# An antibody interface with a DUF3718 domain protein

The antibody Fv studied here covered a patch of helix, strand and loop on a DUF3718 domain-containing protein from Pseudoalteromonas. The surface mixed exposed hydrophobic side chains with acidic and polar groups. All structures and binding outcomes were computed, and none was measured.

Target sequence: MHINKEATTFVAADSSPGTQVCMAVVSNKQLTLHKTIKDLHTNKHVIGKKLRCNNLSMNDFVALYDLDKSARFFNIEATTNTSIRDLAKVNKPMVVIMAGSK

Starting heavy and light variable domains: VH: QVQLQQPGAELVKPGASVKLSCKASGYTFDLYRYHWVKQRPGRGLEWIGRINALNDATAYNEKFKSKATLTVDKPSSTAYMALSSLTSADSAVYYCAREHIQRRGRIDYWGQGTTLTVSS VL: QAVVTQESALTTSPGETVTLTCRSSTGAVTTRHGANWVQEKPDHLFTGLIGGTSNRVPGVPARFSGSLIGDKAALTITGGQTEDEAIYFCALQYGKRQVFGGGTKLTVL

Predicted starting complex, target first:
């Protein structure tokens, strides 16, 4: 029997500009981040300092998911923060991890 | 039941390469980092590196950066460590261990280890 | 090139409280180091106890607790039991790296 295992992926919680940037952040691709920020007519410096993804600062978010290229895009050291036990569902901007069947 | 299954032993010749496996069962493989640890008698534990199964991101101890290569295979829920250019110094027990990506620093389950013997 | 230092051996008795410590050569241990505690029993049986300084692994007995005491990470066993005789390793995170301590052999007499 050949079982096709479902890939775990990030899914946008909504279509807001903040969530679009968070989805670009989780892609860990600087070109995608550049395009997304340009297309949304927003400021890279402001986004890096103010945007929270899943209620985490950009520093904490990129460190949690090992997003080194996104960290370099924002000129952030992806150092670890304090303990992160469970990510509760939070208000936007939010990305959701989907695991299991499609 | 969470398990990290490793082969008990590997016997290889100096200069060869080996690929050690760590097969996970009982949980969602993709949500974890997999750490690899070397143990030799009298030398304690040495951290080799880890790989994030969600996005393949790696980090290595500089001592092992040219020796070890970490990969994952999501369909088979298996983490791998390839060791190259083997010498007698590579003879050791090698463990894999998991860390939930969202529970940073919590390495909870360990494999029973693979005893690697490099002998001429 | 950080060095993580633990007591080489400690002895306790059943019912007693014992504290194992984990020191960093680079300065005070903080929550950023994400202290991890692992128990090794005979035949290379490793069990994770604590991660993220104080977050107990599900299924680990409540007598095991993790904290920061002074400049060190600490594992406290409150009311130790004979089955707690083992080697205890801590690991500290430095950026993306982990560094293990030398391990503490706990004897329960």
């Amino acid at each position: 029997m050949h079982i096709n295992k479902e890939a775990t992926t990030f899914v946008a919680a909504d279509s807001s500009p903040g969530t679009q940037v968070c989805m670009a952040v989780v892609s860990n691709k600087q070109l995608t981040l550049h395009k997304t920020i340009k297309d949304l007519h927003t400021n890279k410096h402001v986004i890096g300092k103010k945007l929270r993804c899943n209620n985490l600062s950009m520093n904490d978010f990129v460190a949690l998911y090992d997003l080194d290229k996104s960290a370099r895009f924002f000129n952030i050291e992806a150092t670890t923060n304090t303990s992160i036990r469970d990510l509760a569902k939070v208000n936007k901007p939010m990305v959701v991890i989907m695991a299991g069947s499609k | 039941q969470v398990q990290l299954q490793q082969p008990g032993a590997e016997l290889v010749k100096p200069g060869a390469s080996v690929k050690l496996s760590c097969k996970a069962s009982g949980y969602t493989f993709d949500l974890y980092r997999y750490h690899w640890v070397k143990q030799r008698p009298g030398r304690g534990l040495e951290w080799i590196g880890r790989i994030n199964a969600l996005n393949d991101a790696t980090a290595y101890n500089e001592k092992f950066k040219s020796k070890a290569t970490l990969t994952v295979d999501k369909p088979s829920s298996t983490a791998y460590m390839a060791l190259s250019s083997l010498t007698s110094a590579d003879s050791a027990v090698y463990y894999c261990a998991r860390e939930h990506i969202q529970r940073r620093g919590r390495i909870d389950y360990w494999g029973q280890g693979t005893t690697l013997t490099v002998s001429s | 090139q950080a060095v993580v230092t633990q007591e080489s051996a400690l002895t306790t008795s059943p019912g007693e409280t014992v504290t194992l410590t984990c020191r960093s050569s680079t300065g005070a241990v903080t929550t950023r180091h994400g202290a991890n505690w692992v128990q090794e029993k005979p035949d290379h049986l490793f069990t994770g106890l604590i991660g993220g300084t104080s977050n107990r692994v599900p299924g680990v007995p409540a007598r095991f607790s993790g904290s920061l005491i002074g400049d060190k990470a600490a594992l406290t066993i409150t009311g130790g039991q004979t089955e707690d005789e083992a080697i205890y390793f801590c690991a500290l995170q430095y950026g993306k790296r982990q560094v293990f301590g030398g391990g503490t052999k706990l004897t329960v007499l």

Binder residues carry H: or L: for the heavy or light chain, and target residues have no prefix. Numbering is sequential along each chain. Each mutant was built on, and compared with, the parent, meaning the best design up to that point.

## Around Tyr65 and Asp66

The first mutant combined H:R33G in CDR-H1 with H:R50K in CDR-H2, and the modelled interaction got much weaker. Both arginines had formed salt bridges with Asp66, and H:Arg33 had also hydrogen-bonded to the Leu64 backbone. The mutant could not be placed reliably. Glycine offers no side chain, and lysine keeps the charge but lacks arginine's broad hydrogen-bonding group.

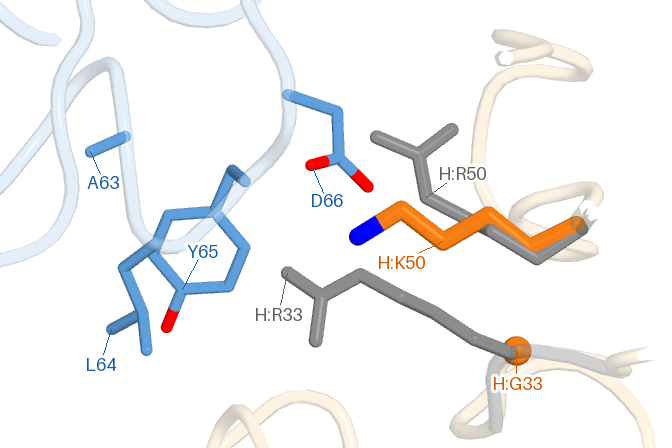
H:R33G and H:R50K on the parent's pose near Leu64 and Asp66, with old side chains gray, new ones orange and target residues blue. In every panel, a dashed line is a polar contact in that particular model; the text follows the consensus of the predictions, so the two can differ.

H:N52R in CDR-H2 with H:R103Y in CDR-H3 also weakened the modelled interaction greatly, leaving the binding position uncertain. H:Asn52 had hydrogen-bonded to Asp66, where another arginine may have been too bulky. Tyrosine could not reproduce the salt bridge from H:Arg103 to Asp86.

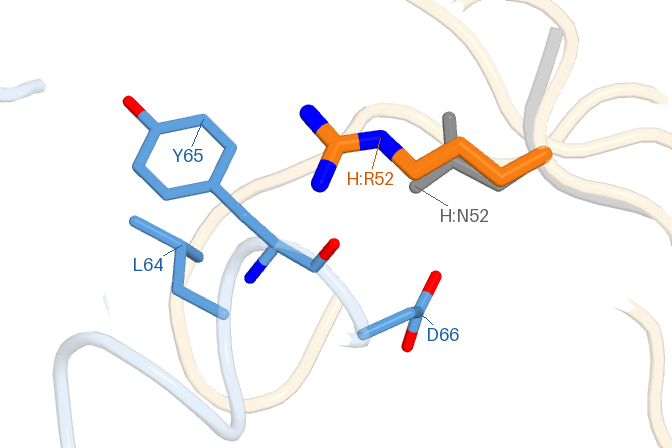
H:N52R overlaid on the parent's pose beside Tyr65 and Asp66.

With H:Q102L and H:R103K, both in CDR-H3, the modelled interaction was far weaker. H:Gln102 had rested against Tyr65 and hydrogen-bonded to it, and leucine's side chain cannot form that bond. Lysine might have preserved the Asp86 bridge, but no dependable complex emerged to show it.

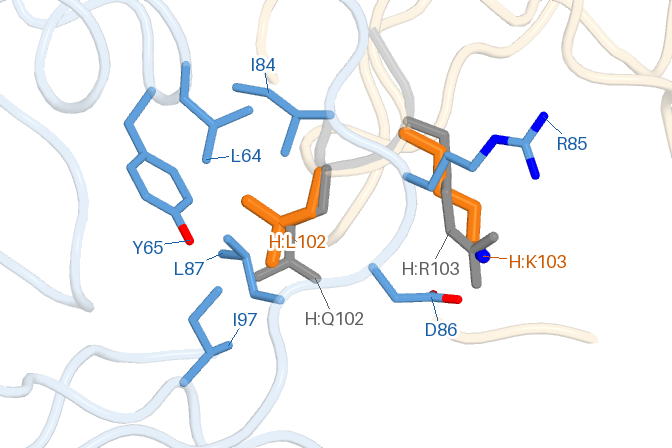
H:Q102L and H:R103K on the parent's pose near Tyr65 and Asp86.

Pairing H:R33N with H:R104K in CDR-H3 made the modelled interaction much weaker. H:Arg104 had lain against Thr80, and the new contacts were uncertain. Asparagine, short and neutral, could not replace the salt bridge from H:Arg33 to Asp66.

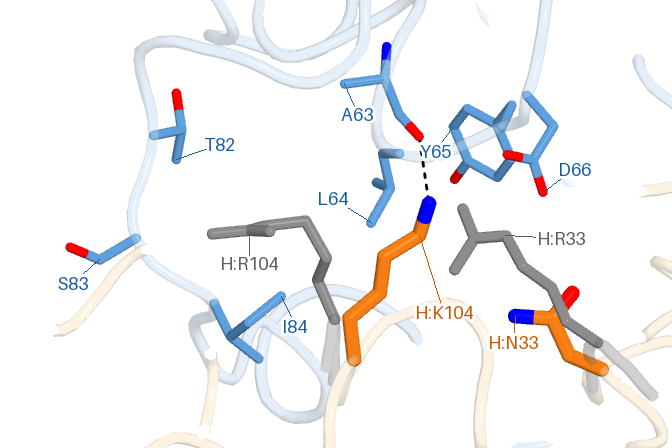
H:R33N and H:R104K with Leu64, Asp66 and Ile84.

H:R50N and H:N52Q together left the modelled interaction far weaker, with no trustworthy placement. Both residues had engaged Asp66. One lost its charge and the other's amide was extended by a carbon, which probably disrupted the arrangement around that carboxylate.

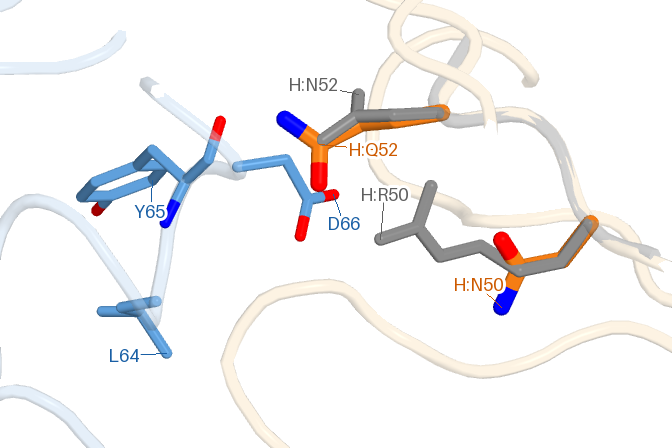
H:R50N and H:N52Q superimposed on the parent's pose at Asp66.

## The surface around Thr8 and Phe10

The modelled interaction got weaker with H:F29D in CDR-H1 and H:L54V in CDR-H2. H:Leu54 had nestled against Thr8, Phe10 and Tyr65, whereas the shorter valine missed Phe10 and the binder moved. Neither residue at H:29 made a stable target contact, though losing the ring may have unsettled its loop.

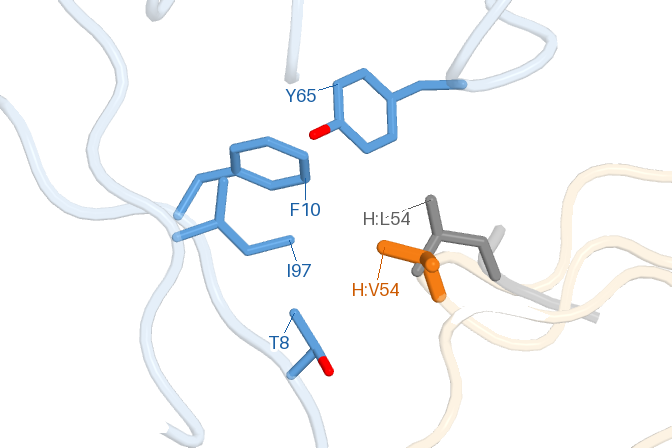
H:L54V among Thr8, Phe10 and Tyr65.

H:L54W with L:K96R in CDR-L3 left the modelled interaction essentially unchanged, so neither was kept. Tryptophan gave up Tyr65 but retained Thr8 and Phe10, reached Val26 and Leu67, and hydrogen-bonded to the Thr8 backbone. Arginine preserved lysine's salt bridge with Asp68. Gains and losses may have balanced.

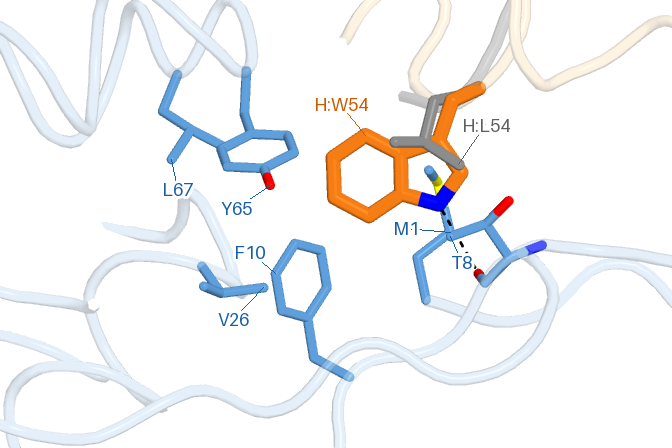
H:L54W with Thr8, Phe10, Val26 and Leu67.

Combining H:T28N in CDR-H1 with L:Q93G in CDR-L3 made the modelled interaction stronger, and this mutant became the parent. Threonine had only grazed Thr8, while asparagine's longer polar side chain hydrogen-bonded to Thr8 and the Met94 backbone. H:Asp30 also gained a salt bridge with Lys5, and H:Leu54 reached Ile97. L:93 stayed marginal, brushing Asn81 instead of Thr80. The new bonds were a plausible cause, but neither mutation was tested alone.

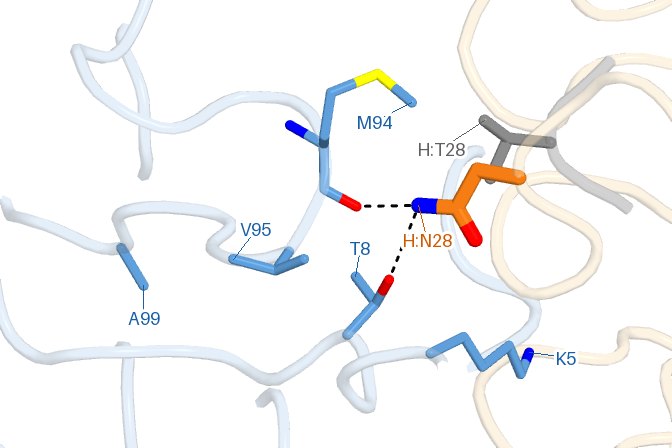
H:T28N near Lys5, Thr8 and Met94.

## The loop around Asn81

H:E99R in CDR-H3 with L:R32T in CDR-L1 gave a much weaker modelled interaction. L:Arg32 had lain against Thr82 while its backbone hydrogen-bonded to Thr80, and the smaller threonine made only a backbone bond to Thr82. H:99 skimmed Asn81 before and after, so the contacts revealed little about reversing its charge.

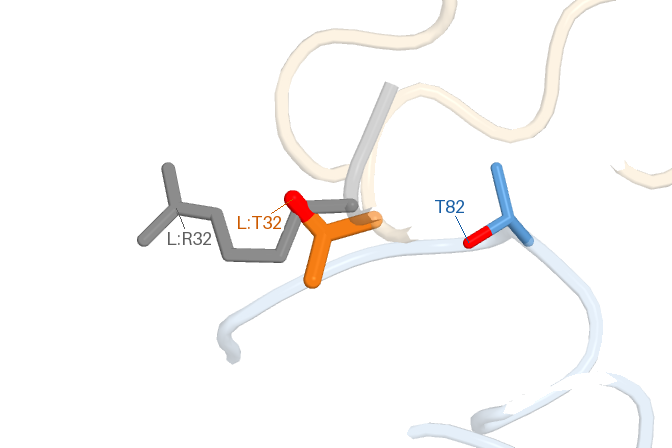
L:R32T beside Thr82, with the parent overlaid on the mutant's pose.

## CDR-H1 and the neighbouring loops

After H:F29K and H:L54F, the modelled interaction was far weaker. Lysine lost a faint contact with Lys5, and phenylalanine at H:54 kept Thr8 and Phe10 but lost Tyr65 and Ile97. The binder shifted, breaking the H:Asn28 hydrogen bonds and the H:Asp30 salt bridge. Since an even larger ring at H:54 had been tolerated, placing a charge at H:29 was a reasonable suspect.

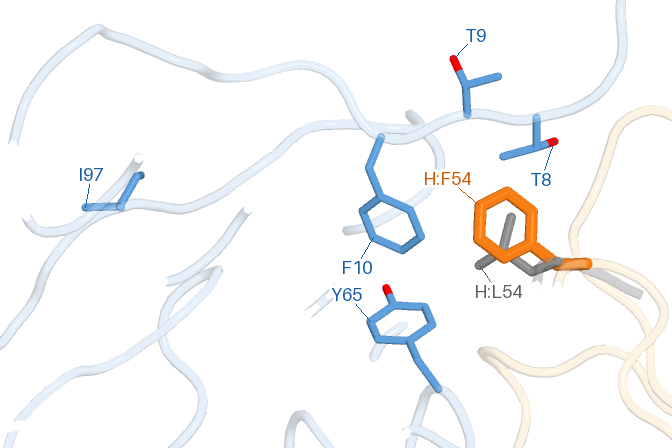
H:L54F with Thr8, Phe10, Tyr65 and Ile97.

H:N28M with H:A57K in CDR-H2 sharply weakened the modelled interaction, and the geometry became unreliable. Methionine lacked the amide suited to bonding with Thr8 and Met94. Lysine replaced an alanine at the fringe of Asp66, where space may have mattered more than complementary charge.

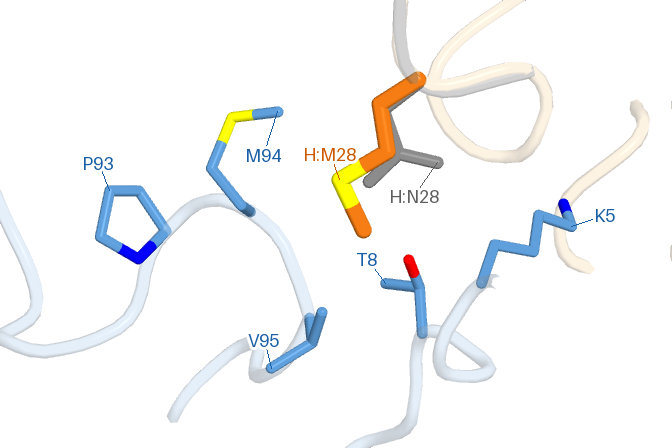
H:N28M on the parent's pose near Thr8 and Met94.

The mutant carrying H:R33Y and L:G93S had a much weaker modelled interaction. Tyrosine still hydrogen-bonded to the Leu64 backbone and met Asp66 through a hydrogen bond and close contact, but arginine's salt bridge was gone. L:Lys96 gained a bridge to Asp66, while L:93 remained peripheral. Together with the glycine and asparagine mutants, this suggested that H:33 needed its charge.

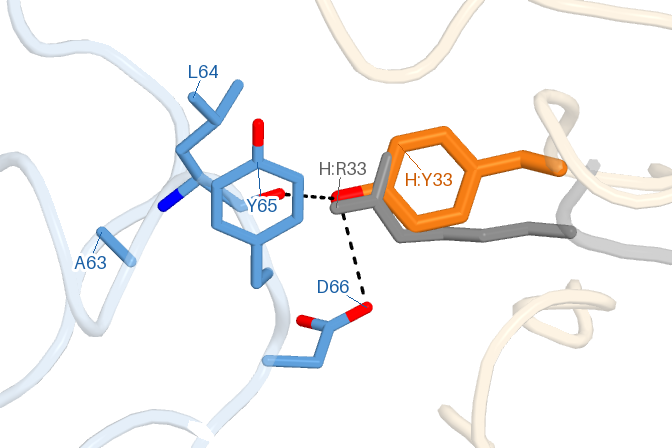
H:R33Y beside Leu64 and Asp66.

With H:A57I and H:I101R in CDR-H3, the modelled interaction became far weaker and no credible arrangement was found. H:Ile101 had offered Tyr65 a hydrophobic surface, which a flexible, charged arginine probably matched poorly. Isoleucine at H:57 may have crowded Asp66.

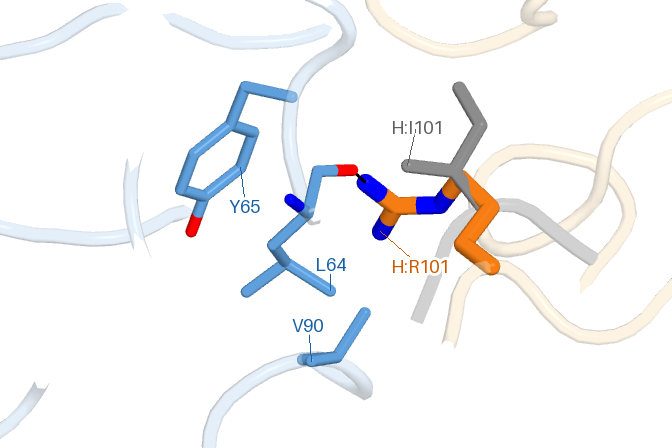
H:I101R near Leu64 and Tyr65.

Changing adjacent CDR-H1 residues, H:D30L and H:L31I, made the modelled interaction much weaker. Leucine at H:30 still touched Thr8 but lost aspartate's Lys5 salt bridge and its bond to the Thr8 backbone. Isoleucine at H:31 scarcely reached Ile97, which leucine had contacted. As the binder shifted, H:Asn28 released Met94, and H:Leu54 left Tyr65 and Ile97.

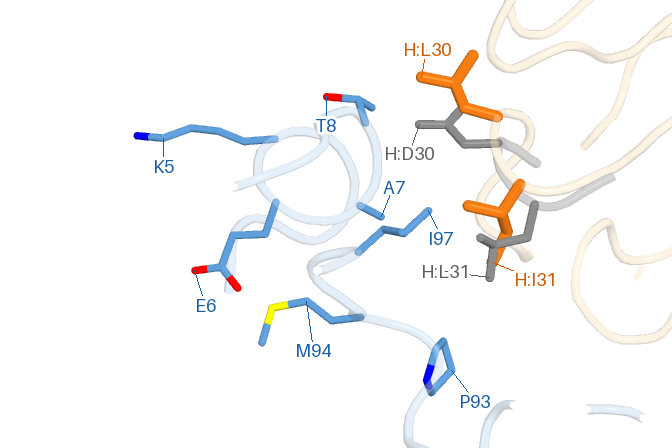
H:D30L and H:L31I with Lys5, Thr8 and Ile97.

## The helical surface and its flanking loops

H:R104P with L:K96R strengthened the modelled interaction, and both were carried forward. In the parent, H:Arg104 had hydrogen-bonded to the Ala63 backbone and touched Asn81. Proline instead lay against Leu64 and Ile84, nonpolar partners suited to its ring, and may have stiffened CDR-H3. L:Arg96 kept the Asp68 bridge and added contact with Asp66. L:K96R had earlier brought no gain alongside H:L54W, which hinted at a role for proline without isolating it.

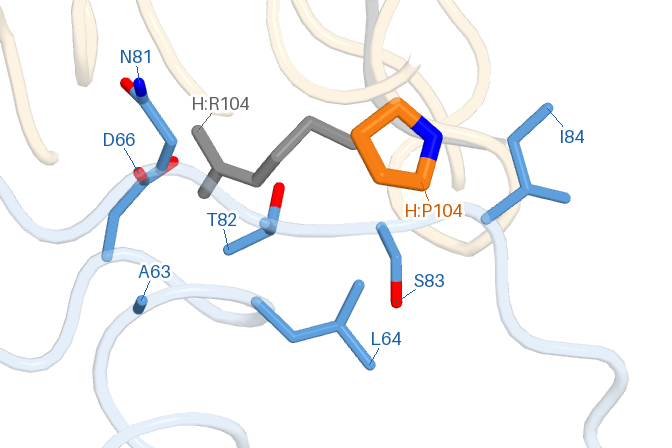
H:R104P with Ala63, Leu64 and Ile84.

The modelled interaction got much weaker with H:N55D in CDR-H2 and L:Y94H in CDR-L3, and the binder's position was unresolved. H:Asn55 had hydrogen-bonded to the Tyr65 backbone. Aspartate lacks the amide's donor group and may have been repelled by Asp66. L:Tyr94 had only brushed Asn81, leaving its role unclear.

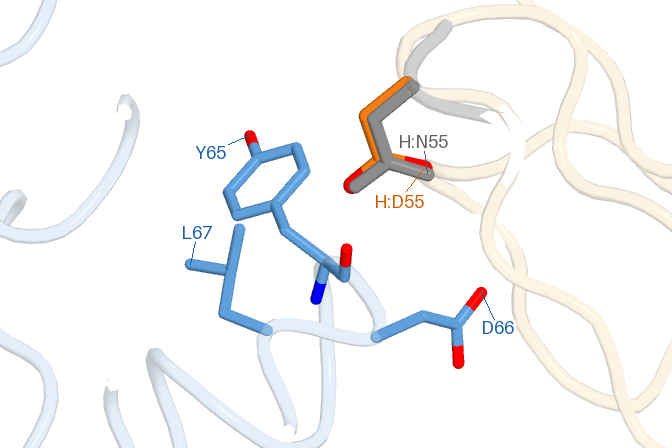
H:N55D overlaid on the parent's pose near Tyr65 and Asp66.

H:D30Q together with H:Q102M produced a far weaker modelled interaction. Glutamine at H:30 kept the Thr8 contacts and added Ala7, but lost the Lys5 salt bridge. Methionine still touched Tyr65 and Leu87 and reached Ile97, but lost the hydrogen bond to Tyr65. The binder moved, and the extra nonpolar contact apparently did not make up for the polar losses.

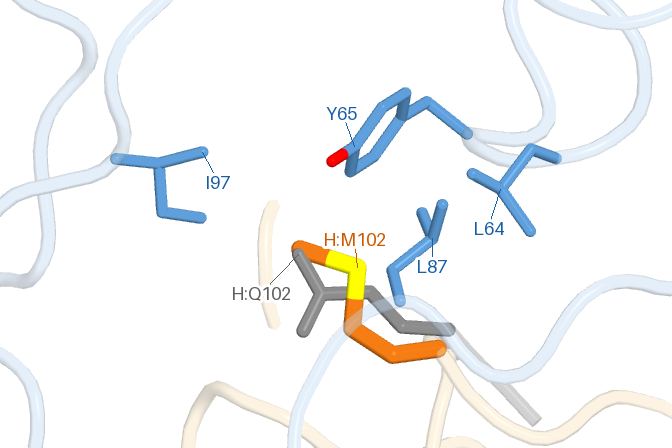
H:Q102M among Tyr65, Leu87 and Ile97.

## The whole interface

The best design carried H:T28N, H:R104P, L:Q93G and L:K96R. Its modelled interaction was much stronger than that of the starting Fv, and its interface was predicted with confidence.

Final sequence: VH: QVQLQQPGAELVKPGASVKLSCKASGYNFDLYRYHWVKQRPGRGLEWIGRINALNDATAYNEKFKSKATLTVDKPSSTAYMALSSLTSADSAVYYCAREHIQRPGRIDYWGQGTTLTVSS VL: QAVVTQESALTTSPGETVTLTCRSSTGAVTTRHGANWVQEKPDHLFTGLIGGTSNRVPGVPARFSGSLIGDKAALTITGGQTEDEAIYFCALGYGRRQVFGGGTKLTVL

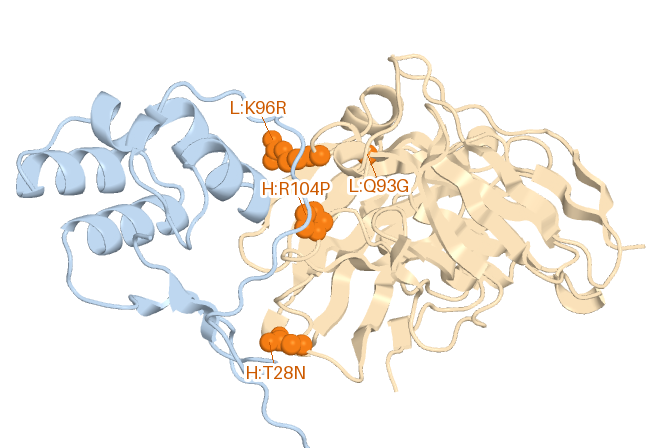
The final complex, with the target pale blue, the binder pale orange and the changed side chains as orange spheres.

Because mutations came in pairs, preferences at single positions remained inferences. The predictions favored surrounding Asp66 with arginines at H:33 and H:50 and a short amide at H:52, with L:Arg96 bridging to Asp68. Around Tyr65 they favored hydrophobic contact from H:Ile101 and H:Leu54, plus hydrogen bonds from H:Gln102 and H:Asn55. Near Thr8, the preferred groups were an amide at H:28 and a carboxylate at H:30 facing Lys5. Compact, nonpolar proline at H:104 suited Leu64 and Ile84.

The predictions argued against removing the charges that faced Asp66 and Lys5, exchanging hydrogen-bonding amides for hydrophobic groups, enlarging H:Ala57, or replacing H:Phe29 with a charged residue.